Student: Which surface of the target, a bacterial AsnC/Lrp transcription regulator ligand-binding domain, does this nanobody cover?
The target sequence is: MAVTAWVLVQTEIGHARAVADAIAAADYDRVRVLCADTVTGPHDIIARFEGDDLDAISSAVENVVSNVGGVQNTVTCLSMWVG
The starting nanobody is: QVQLVESGGGSVQAGGSLRLSCAASGSTDSIIIMGWFRQAPGKEREGVAALITANGNTYYANSVKGRFTVSLDNAKNTVYLQMNSLKPEDTALYYCAAMAYSEDDEYGGEVLEYWGQGTQVTVSA

Computed backbone of the complex, before any changes:
């Protein structure tokens, strides 16, 4: 069954919306993006992912999200929102 | 550090309503997401509802959409779960949870999870 996680994303100044759209539109192997919202605070984007397991979500963050232009860092919170 | 205290659990007949409360104390300005989980006997713990503090956006498990509402009172640092049209399947131990930045690393390097002790909700047919 699927698991979910929250991913916090910090972007370059002025790029939050473009990065959020890119995260939502990207191709993922074993996960899907449930939402990618811009927010105010230490991170610019809060996204929610659903994947087959925790390794799938971790791989999507490392291989796809982190490579989106304008992303400066990510924090993945895997344990809290298992649905 | 954040402390979470739940209240409002109890027994109710199917179709009834309950409101759960979760009071947060401590470093509450660092809280990013607050929400509710539940665990029924013999089942895995599942997410029920969550609220992003920065923008007020809410999220619900499909099984509770339209019946449950999560809300936040910033003045009291208290998150609520209004549970309407309760079903026997909603019987579970309900936990409040929060995700917050560490006091030692507010630049997004470390995020910590905090859990309440849980409050029992029992829905009889």

Tutor: It covers a largely hydrophobic strand face around target W6 and C77, the loop bearing P42 and H43, and the tail around M80 and W81. Numbering is sequential along each chain, without an antibody scheme. All complexes here are modeled, and the binding outcomes are predicted from them rather than measured.

Student: The first step mutates the binder with N57A+Y59N+Y101F. What do the original residues touch?

Tutor: N57 and Y59 hydrogen-bond to target D37, and Y59 lies against target W6 and C35. Y101 contacts target P42 and hydrogen-bonds to H43. Predicted affinity decreases, and no reliable pose emerges. Disturbing several hydrogen bonds together may be responsible.

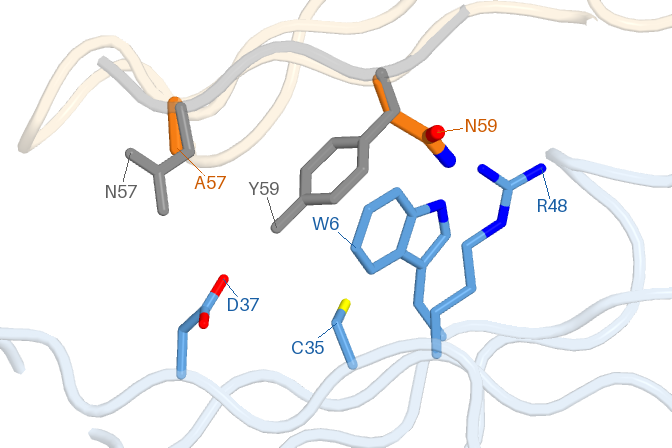
Y59N and N57A, overlaid on the earlier pose near target W6, C35 and D37, with old side chains gray, new ones orange and target residues blue. Only one of the repeated predictions is pictured each time, with dashes for its possible hydrogen bonds; the text counts only contacts that most of the models share.

Student: What about E113Y, in CDR3?

Tutor: E113 hydrogen-bonds to target S79 and the M80 backbone. The variant is less likely to bind, by the model, and its placement is uncertain. Losing the carboxylate's bonds probably goes uncompensated here.

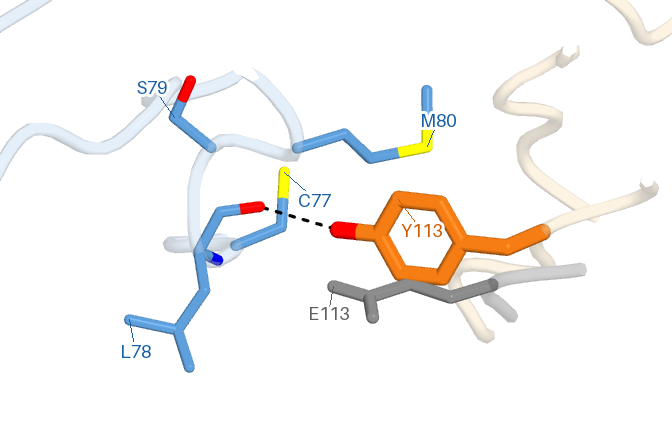
E113Y near target L78, S79 and M80.

Student: And A54G+G109D+E113Y?

Tutor: A54 rests on target V39, G109 has no steady partner, and E113 holds target S79 and M80. Predicted affinity increases, making this the baseline. G54 hydrogen-bonds to target T40, including backbone to backbone, and binder N55 gains a bond to the target T38 backbone. Y113 bonds to the target L78 backbone and lies against M80, while D109 grazes target V75. Binder Y59 loses its bond to target D37. Glycine may let CDR2 settle closer, though no mutation can take sole credit.

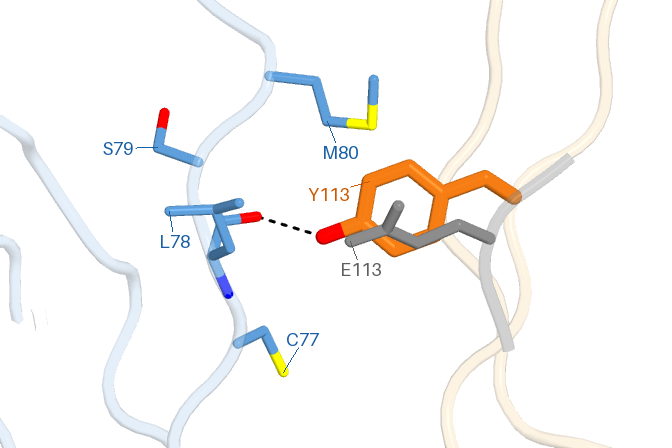
E113Y beside target C77, L78, S79 and M80.

Student: How does Y101A+Y113I compare with that baseline?

Tutor: Y101 touches target L8, P42 and H43, and Y113 holds target L78 and M80. This is expected to be a much weaker binder, with no dependable pose. Both replacements give up a ring and a hydroxyl, plausibly loosening two anchors.

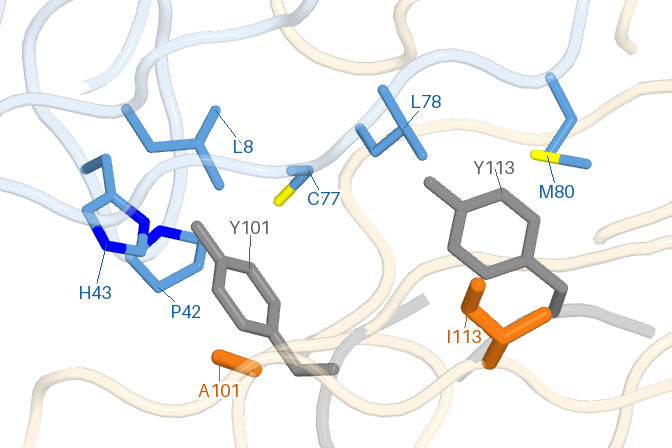
Y101A and Y113I with target L8, P42, H43, L78 and M80.

Student: What does Y113H do?

Tutor: It replaces the tyrosine at target L78 and M80, and predicted affinity decreases. Histidine only brushes L78, apparently too short to reproduce the backbone bond and packing.

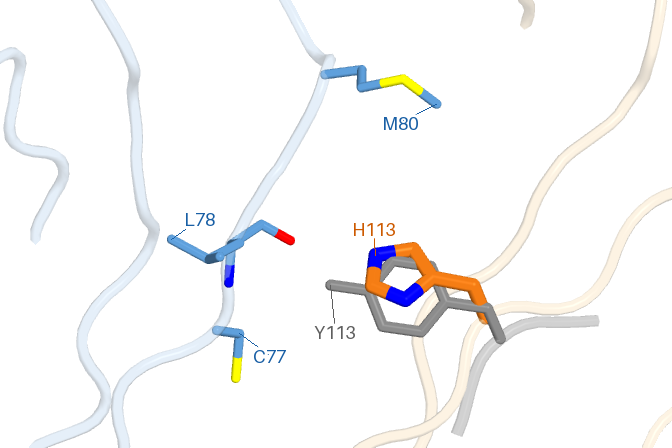
Y113H near target C77, L78 and M80.

Student: And N55D, in CDR2?

Tutor: N55 bonds to the target T38 backbone and touches V39. The model finds this variant far less likely to bind and cannot place it confidently. Aspartate lacks the amide's hydrogen-bond donor and brings negative charge near target D37, either of which could hurt.

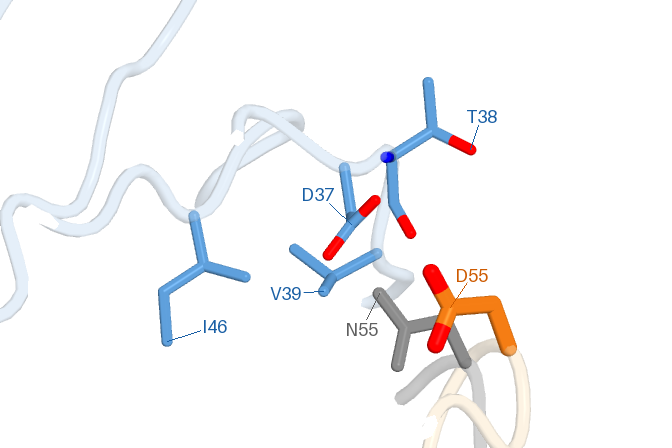
N55D near target D37, T38 and V39.

Student: What happens with I32T+I52V?

Tutor: I32 lies against target L8, and I52 against target W6 and I46. Predicted affinity decreases sharply, leaving no trustworthy pose. Smaller side chains probably underfill this hydrophobic face, though their effects cannot be separated.

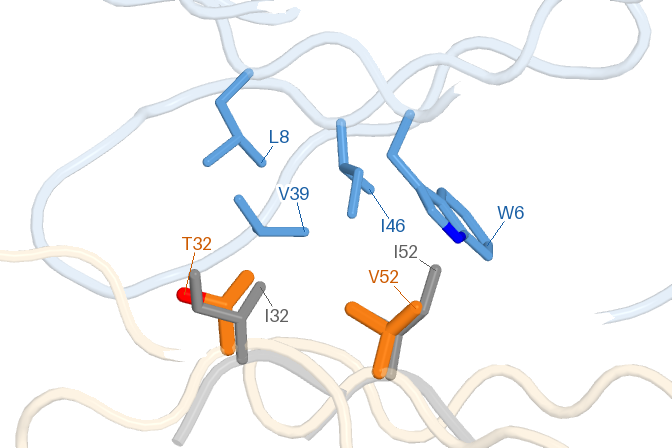
I52V and I32T with target W6, L8 and I46.

Student: And with I33V+N55W?

Tutor: I33 contacts target W6, I46 and W81, while N55 holds target T38 and V39. A much weaker binder is expected, and its position is unresolved. Valine may leave a gap, or tryptophan may crowd the loop.

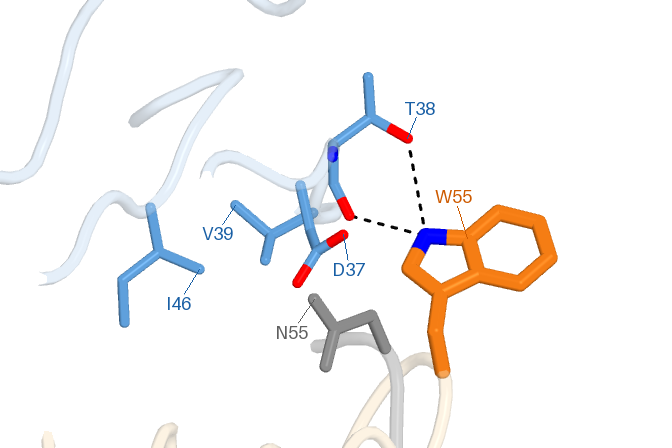
N55W beside target D37, T38, V39 and I46.

Student: How does Y101R fare?

Tutor: The tyrosine sits among target L8, P42 and H43. With arginine, the design is far less likely to bind, by the model, and has no settled pose. A flexible, charged chain seems a poor substitute for a flat ring there.

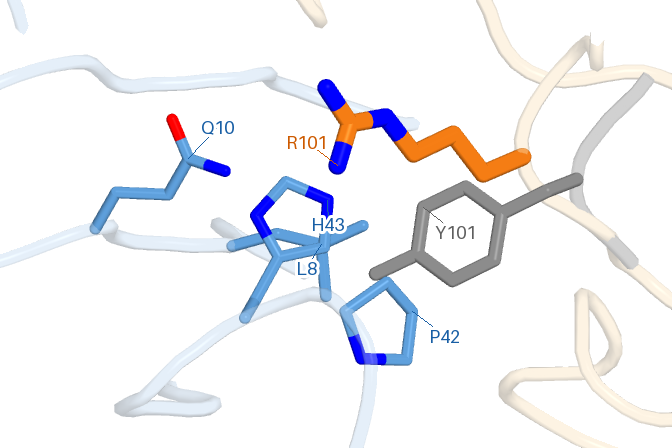
Y101R near target L8, P42 and H43.

Student: What about Y59Q+M99I+Y101F?

Tutor: Y59 covers target W6 and C35, M99 touches target W6 and C77, and Y101 bonds to target H43. Predicted affinity decreases steeply, without a reliable pose. Poorer packing around W6 or the missing hydroxyl at binder position 101 could explain it.

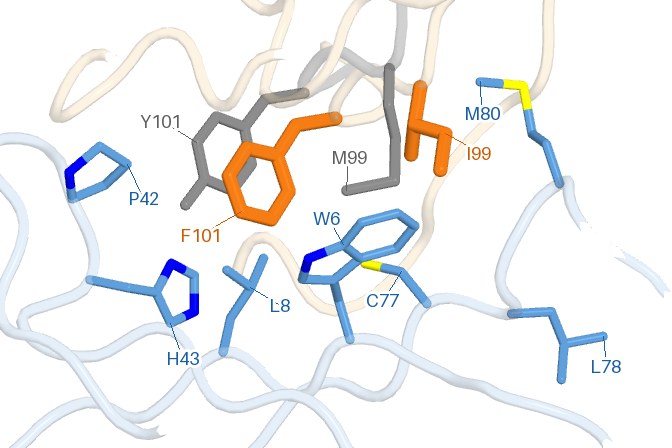
Y101F and M99I with target W6, P42, H43 and C77.

Student: And G35I+D105S?

Tutor: G35 scarcely reaches target W81, and D105 has no steady contact. This is expected to be a stronger binder and becomes the baseline. I35 now presses against W81, which binder I33 relinquishes, while S105 stays uninvolved. Filling space beside the indole is the likelier explanation, although neither mutation appears alone.

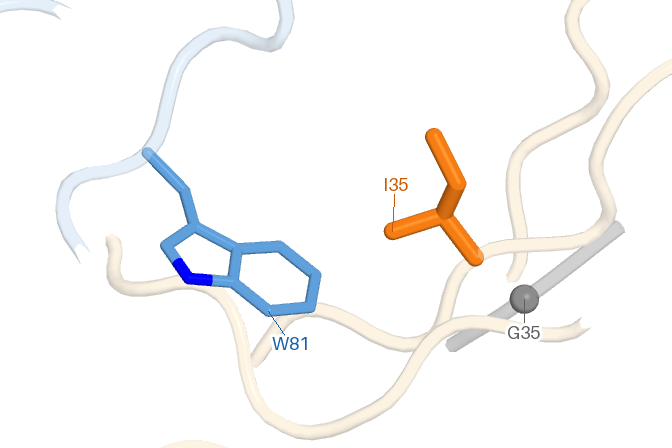
G35I beside target W81.

Student: What does Y101V do?

Tutor: It removes the ring contacting target L8, P42 and H43. Predicted affinity decreases greatly. Valine touches only H43, without a hydrogen bond, and a new bond from binder D109 to H43 evidently cannot compensate. Tyrosine's reach seems to matter.

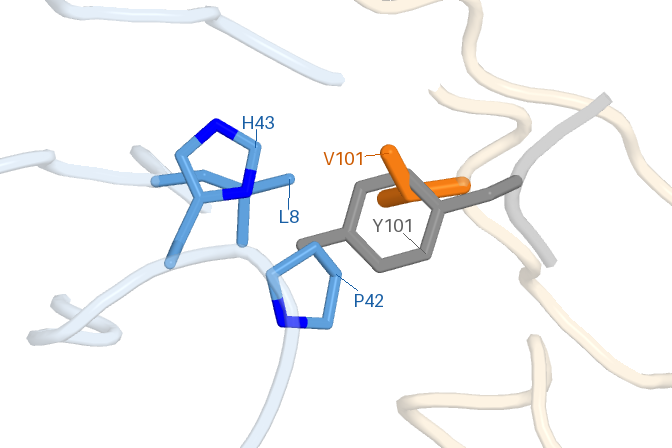
Y101V with target L8, P42 and H43.

Student: And Y107L?

Tutor: Y107 only skims target H43. Predicted affinity is essentially unchanged, so the baseline keeps tyrosine. Leucine makes no steady contact, suggesting a peripheral position.

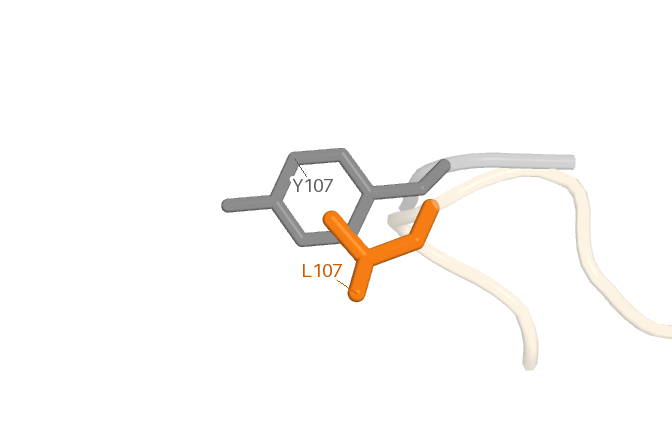
Y107L, with no target residue close enough to be drawn.

Student: How about A50L+G54F+N55D?

Tutor: A50 touches target W81, G54 bonds to target T40, and N55 holds target T38 and V39. The variant is much less likely to bind, by the model, and its pose is uncertain. N55D is already unfavorable alone, and the added bulk may compound that.

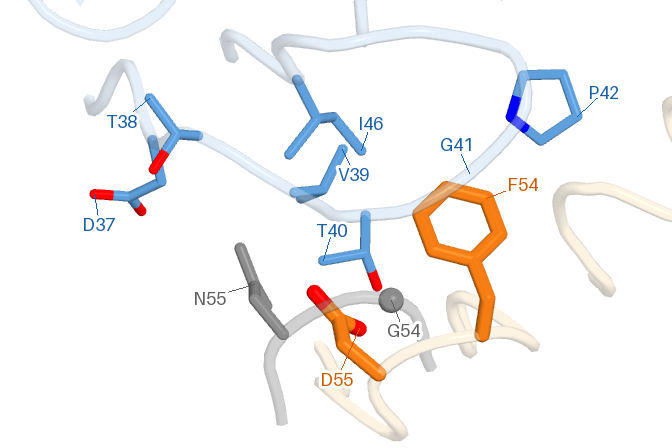
G54F and N55D along target T38, V39 and T40.

Student: What about G54E alone?

Tutor: G54 pairs its backbone with that of target T40. A far weaker binder is expected. Glutamate touches target V39 and bonds to T40, and binder Y59 regains its bond to target D37, but the backbone pairing disappears. Binder N55 also loses its bond to target T38, and binder I32 and I33 leave target L8 and I46, respectively. A side chain here seems to shift the nanobody.

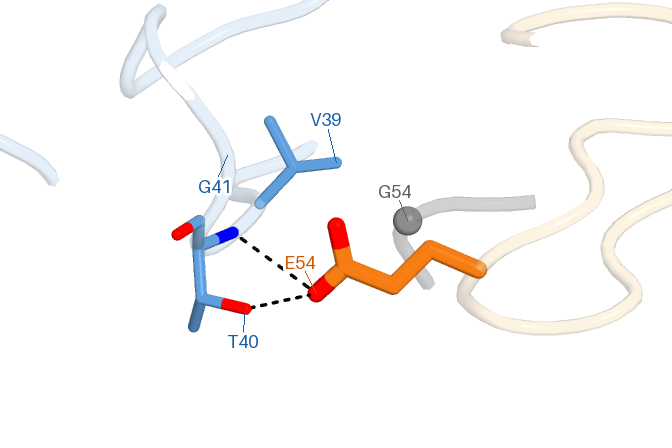
G54E near target V39, T40 and G41.

Student: And G108Y?

Tutor: G108 makes only glancing contact with target H43 and V75. The design is more likely to bind, by the model, and becomes the baseline. Y108 lies against target P42, and binder Y113 adds a bond to the target S79 backbone. Aromatic rings stack well on proline, which probably helps.

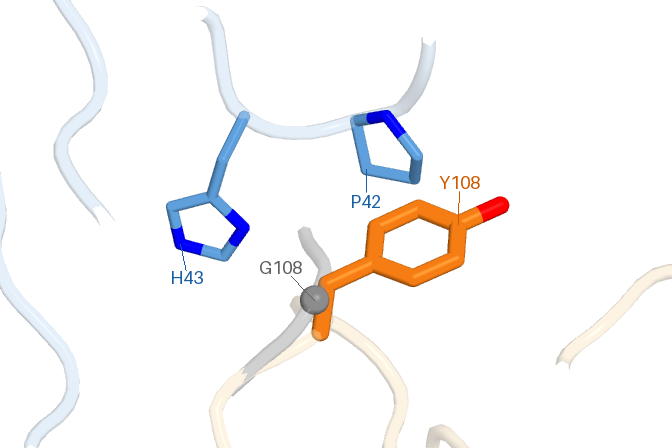
Y108, from G108Y, beside target P42 and H43.

Student: What follows from I32L+G54A+D109G?

Tutor: I32 contacts target L8, G54 pairs with target T40, and D109 grazes target V75. Predicted affinity decreases markedly. L32 scarcely reaches L8, A54 trades the T40 bonds for contact with target V39, and G109 brushes target H43 and V75. Binder N55 loses its contacts, and Y113 its bond to target S79. This fits a preference for glycine at 54 without isolating it.

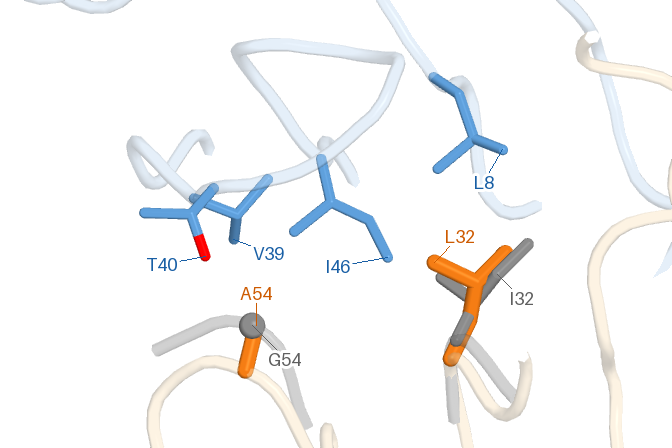
G54A and I32L with target L8, V39 and T40.

Student: And A50G+G54A+Y101W?

Tutor: The originals touch target W81, T40 and the L8, P42 and H43 patch, respectively. This is expected to be a much weaker binder, with no convincing pose. Lost packing, a displaced CDR2 or an oversized ring could each contribute.

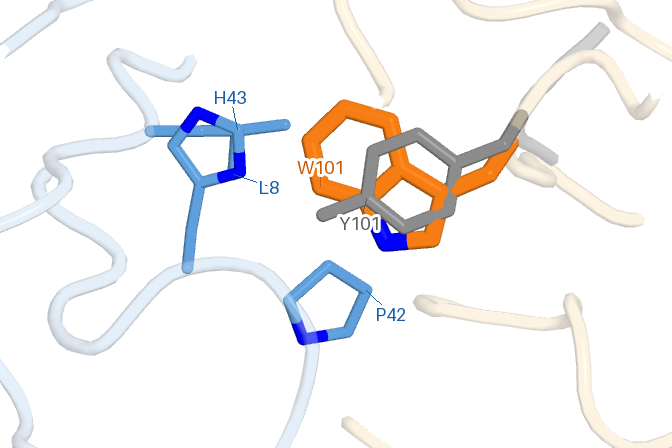
Y101W near target L8, P42 and H43.

Student: What about A50K+G54H+Y113W?

Tutor: A50 meets target W81, G54 pairs with target T40, and Y113 bonds to the target L78 and S79 backbones. The model rates it far less likely to bind and finds no reliable placement. All three replacements are larger, so crowding is plausible, and tyrosine's hydroxyl is gone.

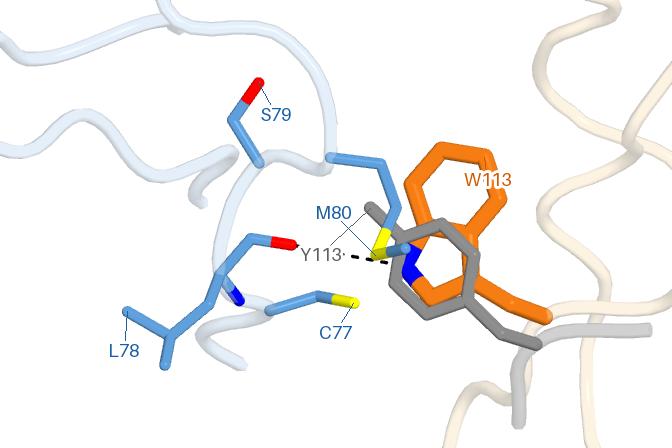
Y113W beside target L78, S79 and M80.

Student: Which design is best overall?

Tutor: The one carrying G35I+A54G+D105S+G108Y+G109D+E113Y. It has a confidently modeled interface and is expected to be a much stronger binder than the start.
Its sequence is: QVQLVESGGGSVQAGGSLRLSCAASGSTDSIIIMIWFRQAPGKEREGVAALITGNGNTYYANSVKGRFTVSLDNAKNTVYLQMNSLKPEDTALYYCAAMAYSEDSEYYDEVLYYWGQGTQVTVSA

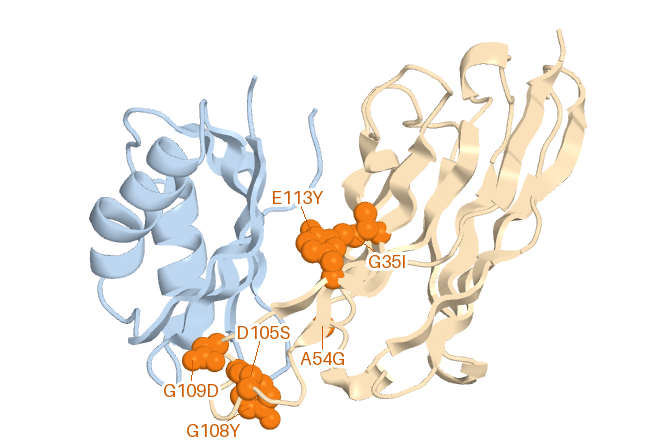
The final complex, with the target pale blue, the binder pale orange and side chains differing from the start as orange spheres.

Student: So what does this target want from a binder?

Tutor: The predictions favor close hydrophobic packing edged by hydrogen bonds. Binder isoleucines 32, 33 and 52, with M99, cover target L8, W6, I46 and C77, while I35 and the small A50 meet target W81. In CDR2, G54 and N55 engage the target backbone at T40 and T38, and N57 and Y59 bond to target D37.

In CDR3, they favor tyrosine at 101 for target L8, P42 and H43, at 108 for target P42, and at 113 for target L78 through M80, though Y113 is favorable only alongside other mutations. They disfavor a side chain at binder position 54, aspartate at 55, replacing Y101 and, less certainly, trimming the isoleucines on the hydrophobic face.